# Side-chain swaps in a nanobody directed at RsfS

A tryptophan projects from a β-strand of the ribosomal silencing factor RsfS of Amylolactobacillus, amid leucines, other aromatic rings and acidic side chains. This surface is the target of a 120-residue nanobody (VHH). All structures and binding effects described here are computed predictions, not measurements.

Target sequence: MNSKDLLKLIVGAVDEKHGEEIIVYDMRGISILSDYVVITNGNSNRQAHAITENVSEKLKEVNYYDFNIEGNKDSNWLLIDAKEVLVNVFTDEAREFYGLEKLWSDAKEIPVAELVD

Starting binder: QVQLVESGGGLVQAGGSLRLSCAASGSTSGISLMGWYRQAPGKQREVVATSPRSRILGYADSVKGRFTISRDNDKNTVDLQMNNLKPEDTADYYCRAVQTISPDDPRDYWGQGTQVTVSS

The predicted pose of the binder on its target:
Amino acid sequence: MNSKDLLKLIVGAVDEKHGEEIIVYDMRGISILSDYVVITNGNSNRQAHAITENVSEKLKEVNYYDFNIEGNKDSNWLLIDAKEVLVNVFTDEAREFYGLEKLWSDAKEIPVAELVD
Amino acid sequence: QVQLVESGGGLVQAGGSLRLSCAASGSTSGISLMGWYRQAPGKQREVVATSPRSRILGYADSVKGRFTISRDNDKNTVDLQMNNLKPEDTADYYCRAVQTISPDDPRDYWGQGTQVTVSS
């Protein structure tokens, strides 16, 4: 599975659980840390957790196990490190609180419509 | 209660290098993010680099290729290696740590800052 196919799977899983304000940055040619960065939020801790669990389930369904999740039930920011794709799932207000999106402001956004059917 | 102690700032000529270090002490359980920020005179504070526990998230465009963040989770330290320094890197550099005990009450800690001055 190439990194674009992985990205589509992940964004689909986020969208299925109604991730809000999904942003996808194409980091290829800008960073060797990852190929893509995905940012979204849930409107609650419960929804952020549900999004994260659905991404995990979809990855396992295609036998992709090379990922780690940073965060627990008390976290307001869950990081899914799928190597070539980094997924940041925030609770609503945590997205602004952490203020991390400026790290990726030089990357091109990939329209979510191109990544979901 | 988390206390952040920064070190390594100073005066350096353009093209030079400095290494900033930040150590977190006190009740450090639950620190999720450590990072470096800077504020130049007359400007808003901006992110330089951040690291969650497992990897580096990224660098500000203005420092990519020149600065390297590293984090030691066992020592609760975060360092910033700054190479090929330019006068526009002159700023107060601040260490940040975020402690998350509950999702609705994250704790945001900042060091007092360390001054970096880069002369031409």

Numbering is sequential along each chain and follows no antibody scheme. Every swap is in the binder, and each mutant is built from and compared with the baseline, the best design so far.

## 1. R55W

Binder R55, in CDR2, forms a salt bridge with target D81, lies against target D81 and L86, and hydrogen-bonds to the backbone of target L33. With R55W, the binder is predicted to grip the target far worse. No reliable pose emerges. Tryptophan offers bulk without charge, so the loss of the pairing with D81 is a likely cause.

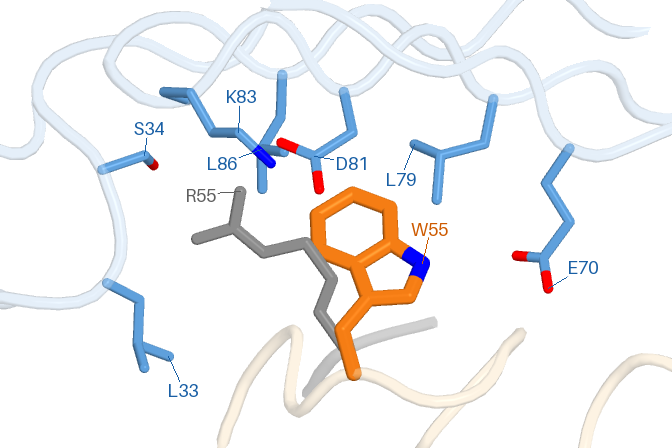
R55W laid onto the earlier design's pose near target L33, D81 and L86, with the old side chain gray, the new one orange and target residues blue. Only one of the repeated predictions is pictured each time, with dashes for its possible hydrogen bonds; the description keeps to bonds found in a majority of the models.

## 2. T100S

In CDR3, binder T100 hydrogen-bonds to target Y98. Compared with the baseline, T100S produces looser predicted binding. The mutant's placement is uncertain. Serine keeps the hydroxyl, so threonine's methyl group may help to orient that bond or steady the loop.

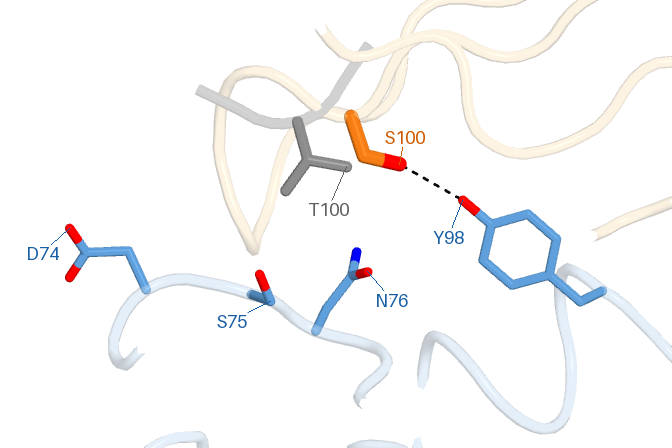
T100S beside target D74, N76 and Y98.

## 3. S54G

Binder S54, in CDR2, hydrogen-bonds to target E70 through both backbone and side chain. The S54G mutant looks like a large step backward in predicted binding. Its contacts cannot be assigned with confidence. Glycine removes the hydroxyl and frees the backbone, either of which could weaken the hold on the carboxylate.

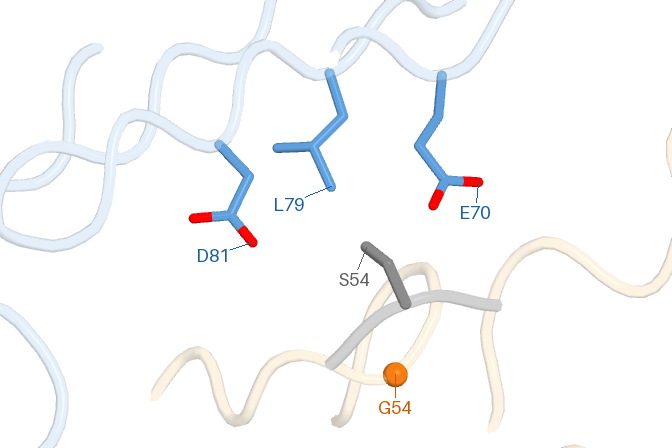
S54G beside target E70, L79 and D81.

## 4. Y59T

Binder Y59, in CDR2, only grazes target L103. The computed effect of Y59T on binding is strongly unfavorable. There is no dependable pose, and so faint a contact does not explain the loss. The ring may instead support the binder's own structure.

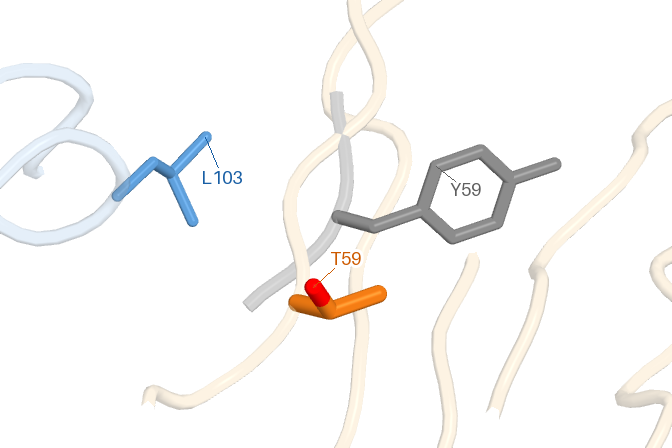
Y59T beside target L103.

## 5. R107Y

Binder R107, in CDR3, makes no lasting contact with the target. The prediction for R107Y is that it greatly reduces binding. The mutant cannot be placed reliably, and the contacts offer no explanation.

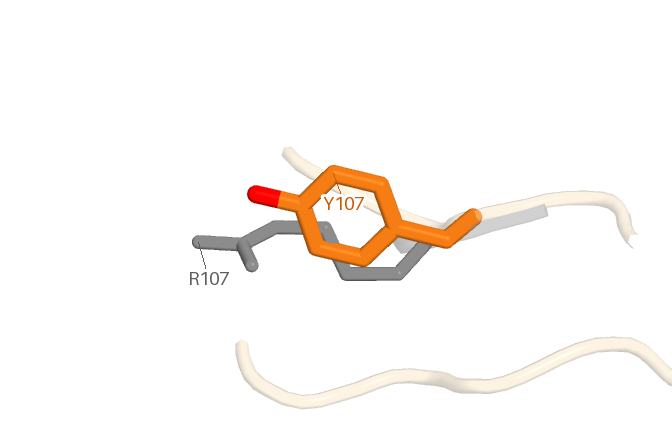
R107Y, with no target residue close enough to be drawn.

## 6. S32L

Binder S32, in CDR1, lightly brushes target W77 and Y98. With S32L, modelled binding is far down against the baseline. No trustworthy complex results. Leucine may be too large for the space beside these rings, even though its hydrophobic character would seem to suit them.

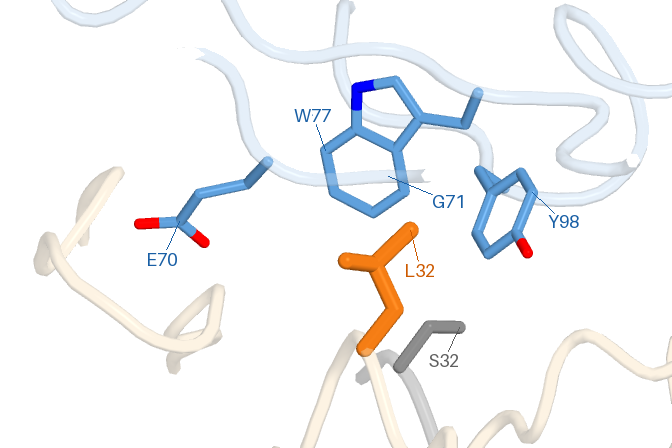
S32L beside target E70, W77 and Y98.

## 7. R55V

This swap returns to binder R55, which reaches target D81, L86 and the L33 backbone. With R55V, the binder is expected to hold the target far less well. The pose is again unresolved. A short, branched hydrocarbon presumably supplies neither the reach nor the polar bonds of arginine.

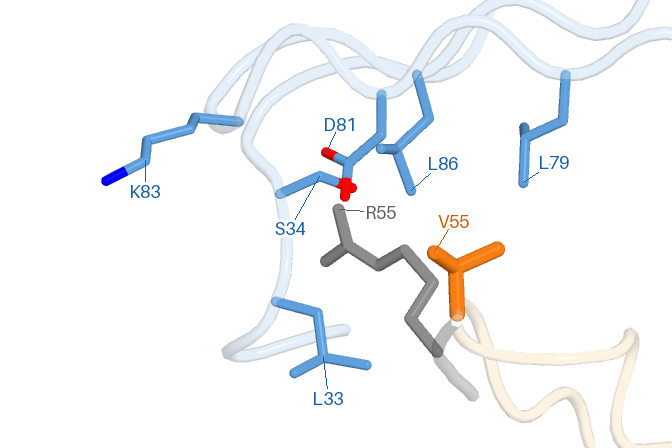
R55V beside target L33, D81 and L86.

## 8. R55G

R55G removes altogether the binder side chain that pairs with target D81. Relative to the baseline, it gives much looser computed binding. No clear binding mode appears. Large, small and absent side chains all fare badly here, which points to the loss of arginine's interactions more than to crowding.

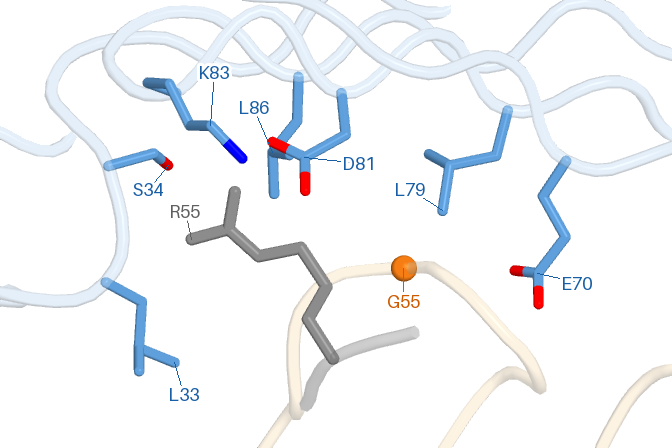
R55G laid onto the earlier design's pose near target L33, D81 and L86.

## 9. P103S

Binder P103, in CDR3, rests against target N45 and D74, and its backbone hydrogen-bonds to target N76. In the prediction, the P103S mutant looks like an improvement. S103 keeps the N76 bond, lies against N45 and N76, and adds a backbone-to-backbone hydrogen bond with D74. Elsewhere, binder R55 gains contact with target L79, and binder L57 with target L86.

Unlike proline, serine has a backbone NH to donate and more conformational freedom, which plausibly lets it pair with this polar target loop. P103S joins the baseline.

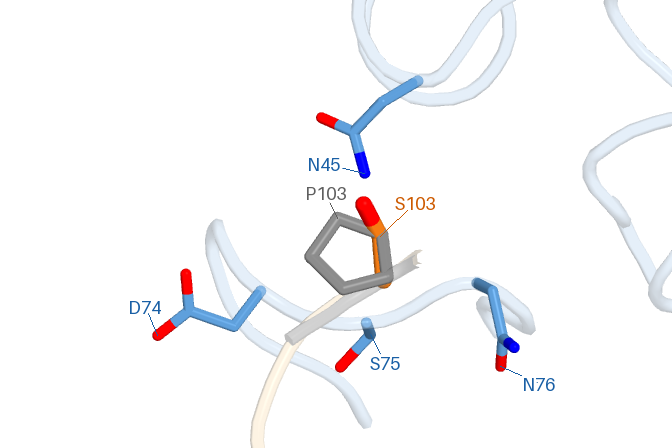
P103S beside target N45, D74 and N76.

## 10. R55K+V98S

Binder R55 now touches target L79 as well as D81, L86 and the L33 backbone, while binder V98, in CDR3, sits against target F97 and Y98. The predicted effect of R55K+V98S is strongly unfavorable. Neither new side chain can be located reliably. Lysine keeps the charge but lacks arginine's flat hydrogen-bonding head, and serine gives up nonpolar surface. Either swap, or both, could be responsible.

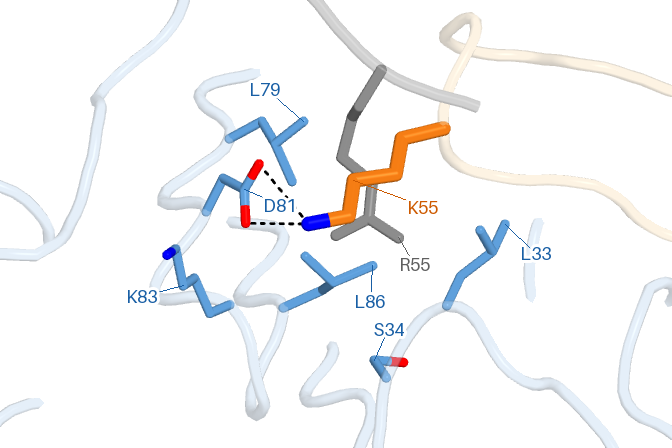
R55K beside target L33, L79, D81 and L86.

## 11. R107Y

Binder R107 still has no steady target partner in the baseline carrying P103S. The prediction this time is that R107Y leaves binding about the same. Y107 just grazes target F97, and the swap is not kept. The contrast with mutant 5 suggests that its effect depends on the rest of CDR3.

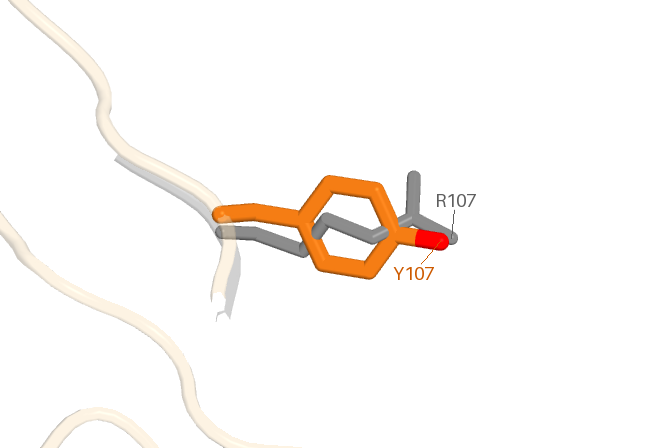
R107Y, with no target residue within drawing distance.

## 12. R96L+S103I

In CDR3, binder R96 hydrogen-bonds to the backbone of target F97 and Y98, while binder S103 engages target N45, D74 and N76. With R96L+S103I, computed binding falls far below the baseline. L96 merely rests on Y98 and I103 on D74, without the former hydrogen bonds. Binder R55 also loses target L79, and binder L57 loses target L86 and L100.

New bonds form from binder Y37 and R55 to the backbone of target Y98 and K83, respectively, as does a salt bridge from binder K64 to target D106. These apparently fail to compensate, though the cost cannot be divided between the swaps.

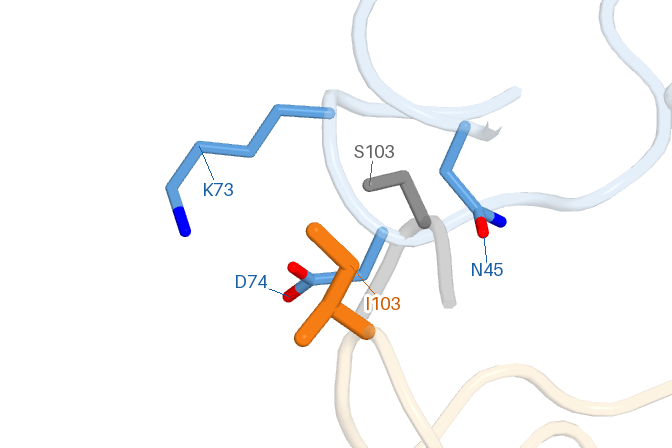
S103I near target N45, K73 and D74, with the old binder laid onto the new pose.

## 13. I101T

Binder I101, in CDR3, makes only glancing contact with target D74. With I101T, the binder is predicted to grip the target worse. T101 has no steady partner, binder T100 loses its bond to target Y98, and binder S103 loses its backbone bond with target D74 and its packing against N76. Isoleucine may therefore serve mainly to hold its neighbors in position.

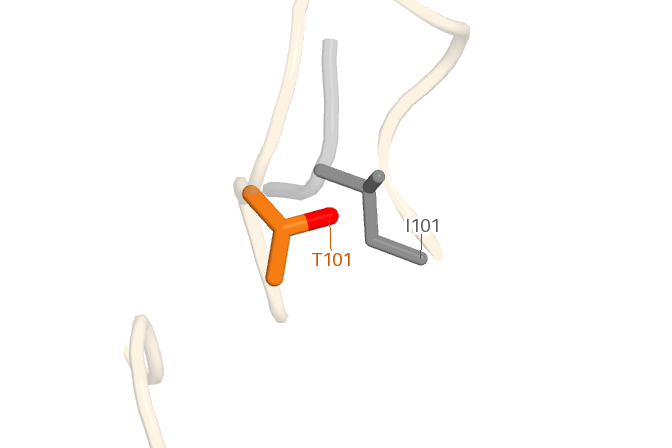
I101T, with no target residue near enough to be shown.

## 14. L33I

Binder L33, in CDR1, lies against target W77 and Y98. Compared with the baseline, L33I produces looser modelled binding. I33 keeps both contacts and also reaches target L100, but binder L57 loses target W77 and L86, and binder S103 no longer rests against target N76. Branching closer to the backbone may shift the binder enough to spoil the fit elsewhere.

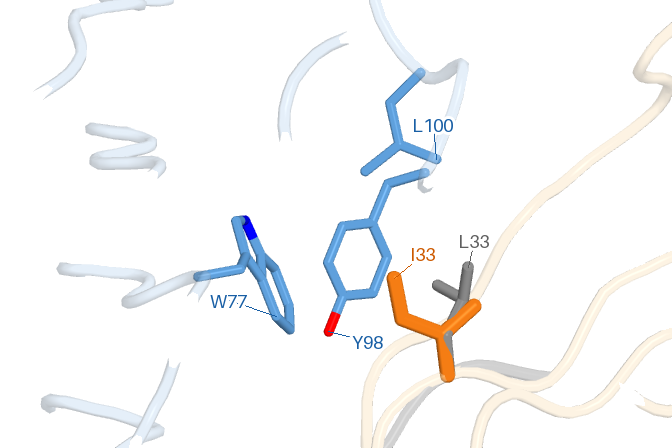
Binder L33I beside target W77, Y98 and L100.

## 15. P106L+R107Y

In CDR3, binder P106 touches target F97, while binder R107 has no stable contact. The P106L+R107Y mutant looks like an improvement in predicted binding. L106 spreads across target N76, A94, F97 and Y98, whereas Y107 only skims F97. Binder S103 gives up its packing against N76.

R107Y alone is about neutral on this same baseline, so leucine's broader cover of the target helix is the likelier source of the gain, although the swaps may cooperate. Both join the baseline.

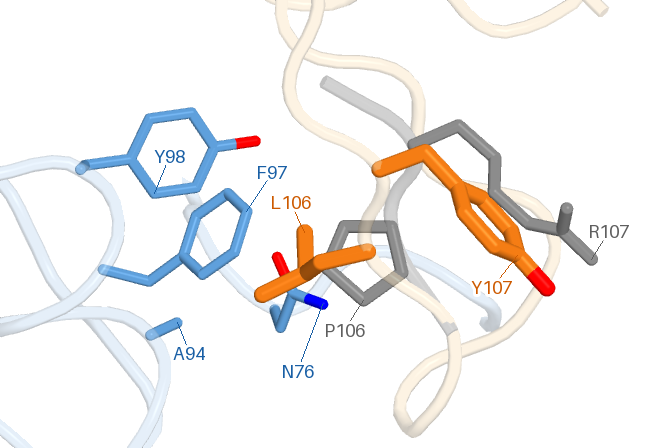
P106L+R107Y beside target N76, A94, F97 and Y98.

## 16. P52S

Binder P52, in CDR2, sits against target W77 and L79. The computed effect of P52S is favorable. S52 stays on W77 and adds a hydrogen bond to target E70. Binder S32 settles against W77, and the backbone of binder L57 bonds to target W104. In exchange, binder R53, R55 and L57 lose packing against target E70, L79 and L103, respectively.

Another hydroxyl at the E70 carboxylate, perhaps helped by a less constrained loop, probably outweighs those losses. P52S joins the baseline.

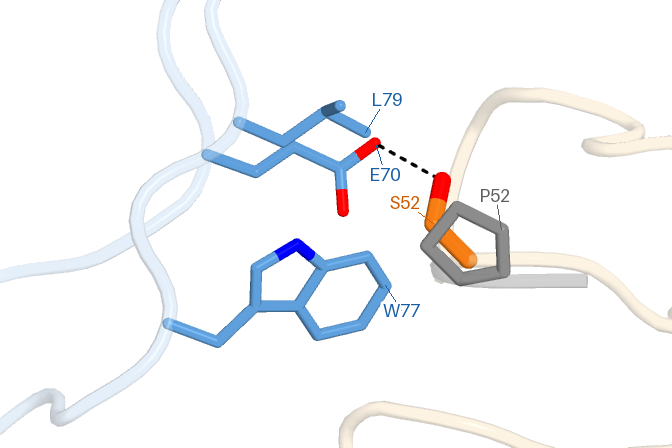
P52S beside target E70, W77 and L79.

## The resulting design

The best design overall is P52S+P103S+P106L+R107Y. It is predicted to bind far better than the starting nanobody, and its interface is modelled with confidence.

Final binder: QVQLVESGGGLVQAGGSLRLSCAASGSTSGISLMGWYRQAPGKQREVVATSSRSRILGYADSVKGRFTISRDNDKNTVDLQMNNLKPEDTADYYCRAVQTISSDDLYDYWGQGTQVTVSS

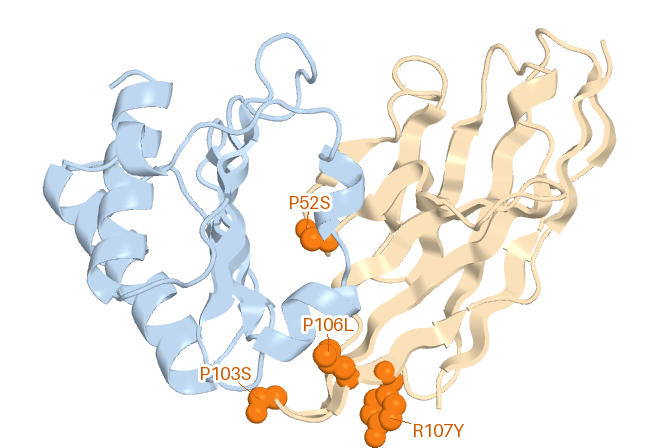
The whole final complex, with the target pale blue, the binder pale orange and the side chains that differ from the start as orange spheres.

## What RsfS wants from a binder

At the target's acidic strand residues, the predictions favor polar partners in CDR2: serines at binder positions 52 and 54 for target E70, and arginine at binder position 55 for target D81. Over target W77, F97, Y98 and L100, they favor aliphatic side chains, with leucine at binder positions 33 and 106. Binder L57 and V98 also cover this surface, though neither is tested alone. Backbone bonds complete the interface, from binder S103 to target D74 and N76, and from binder R96, likewise not tested alone, to the main chain of target F97 and Y98.

Within the binder, the predictions argue against uncharged replacements for R55, glycine at 54, leucine at 32, isoleucine at 33, and making 96 and 103 hydrophobic together. They also favor keeping Y59, T100 and I101, where smaller side chains reduce computed binding despite modest direct contact with the target.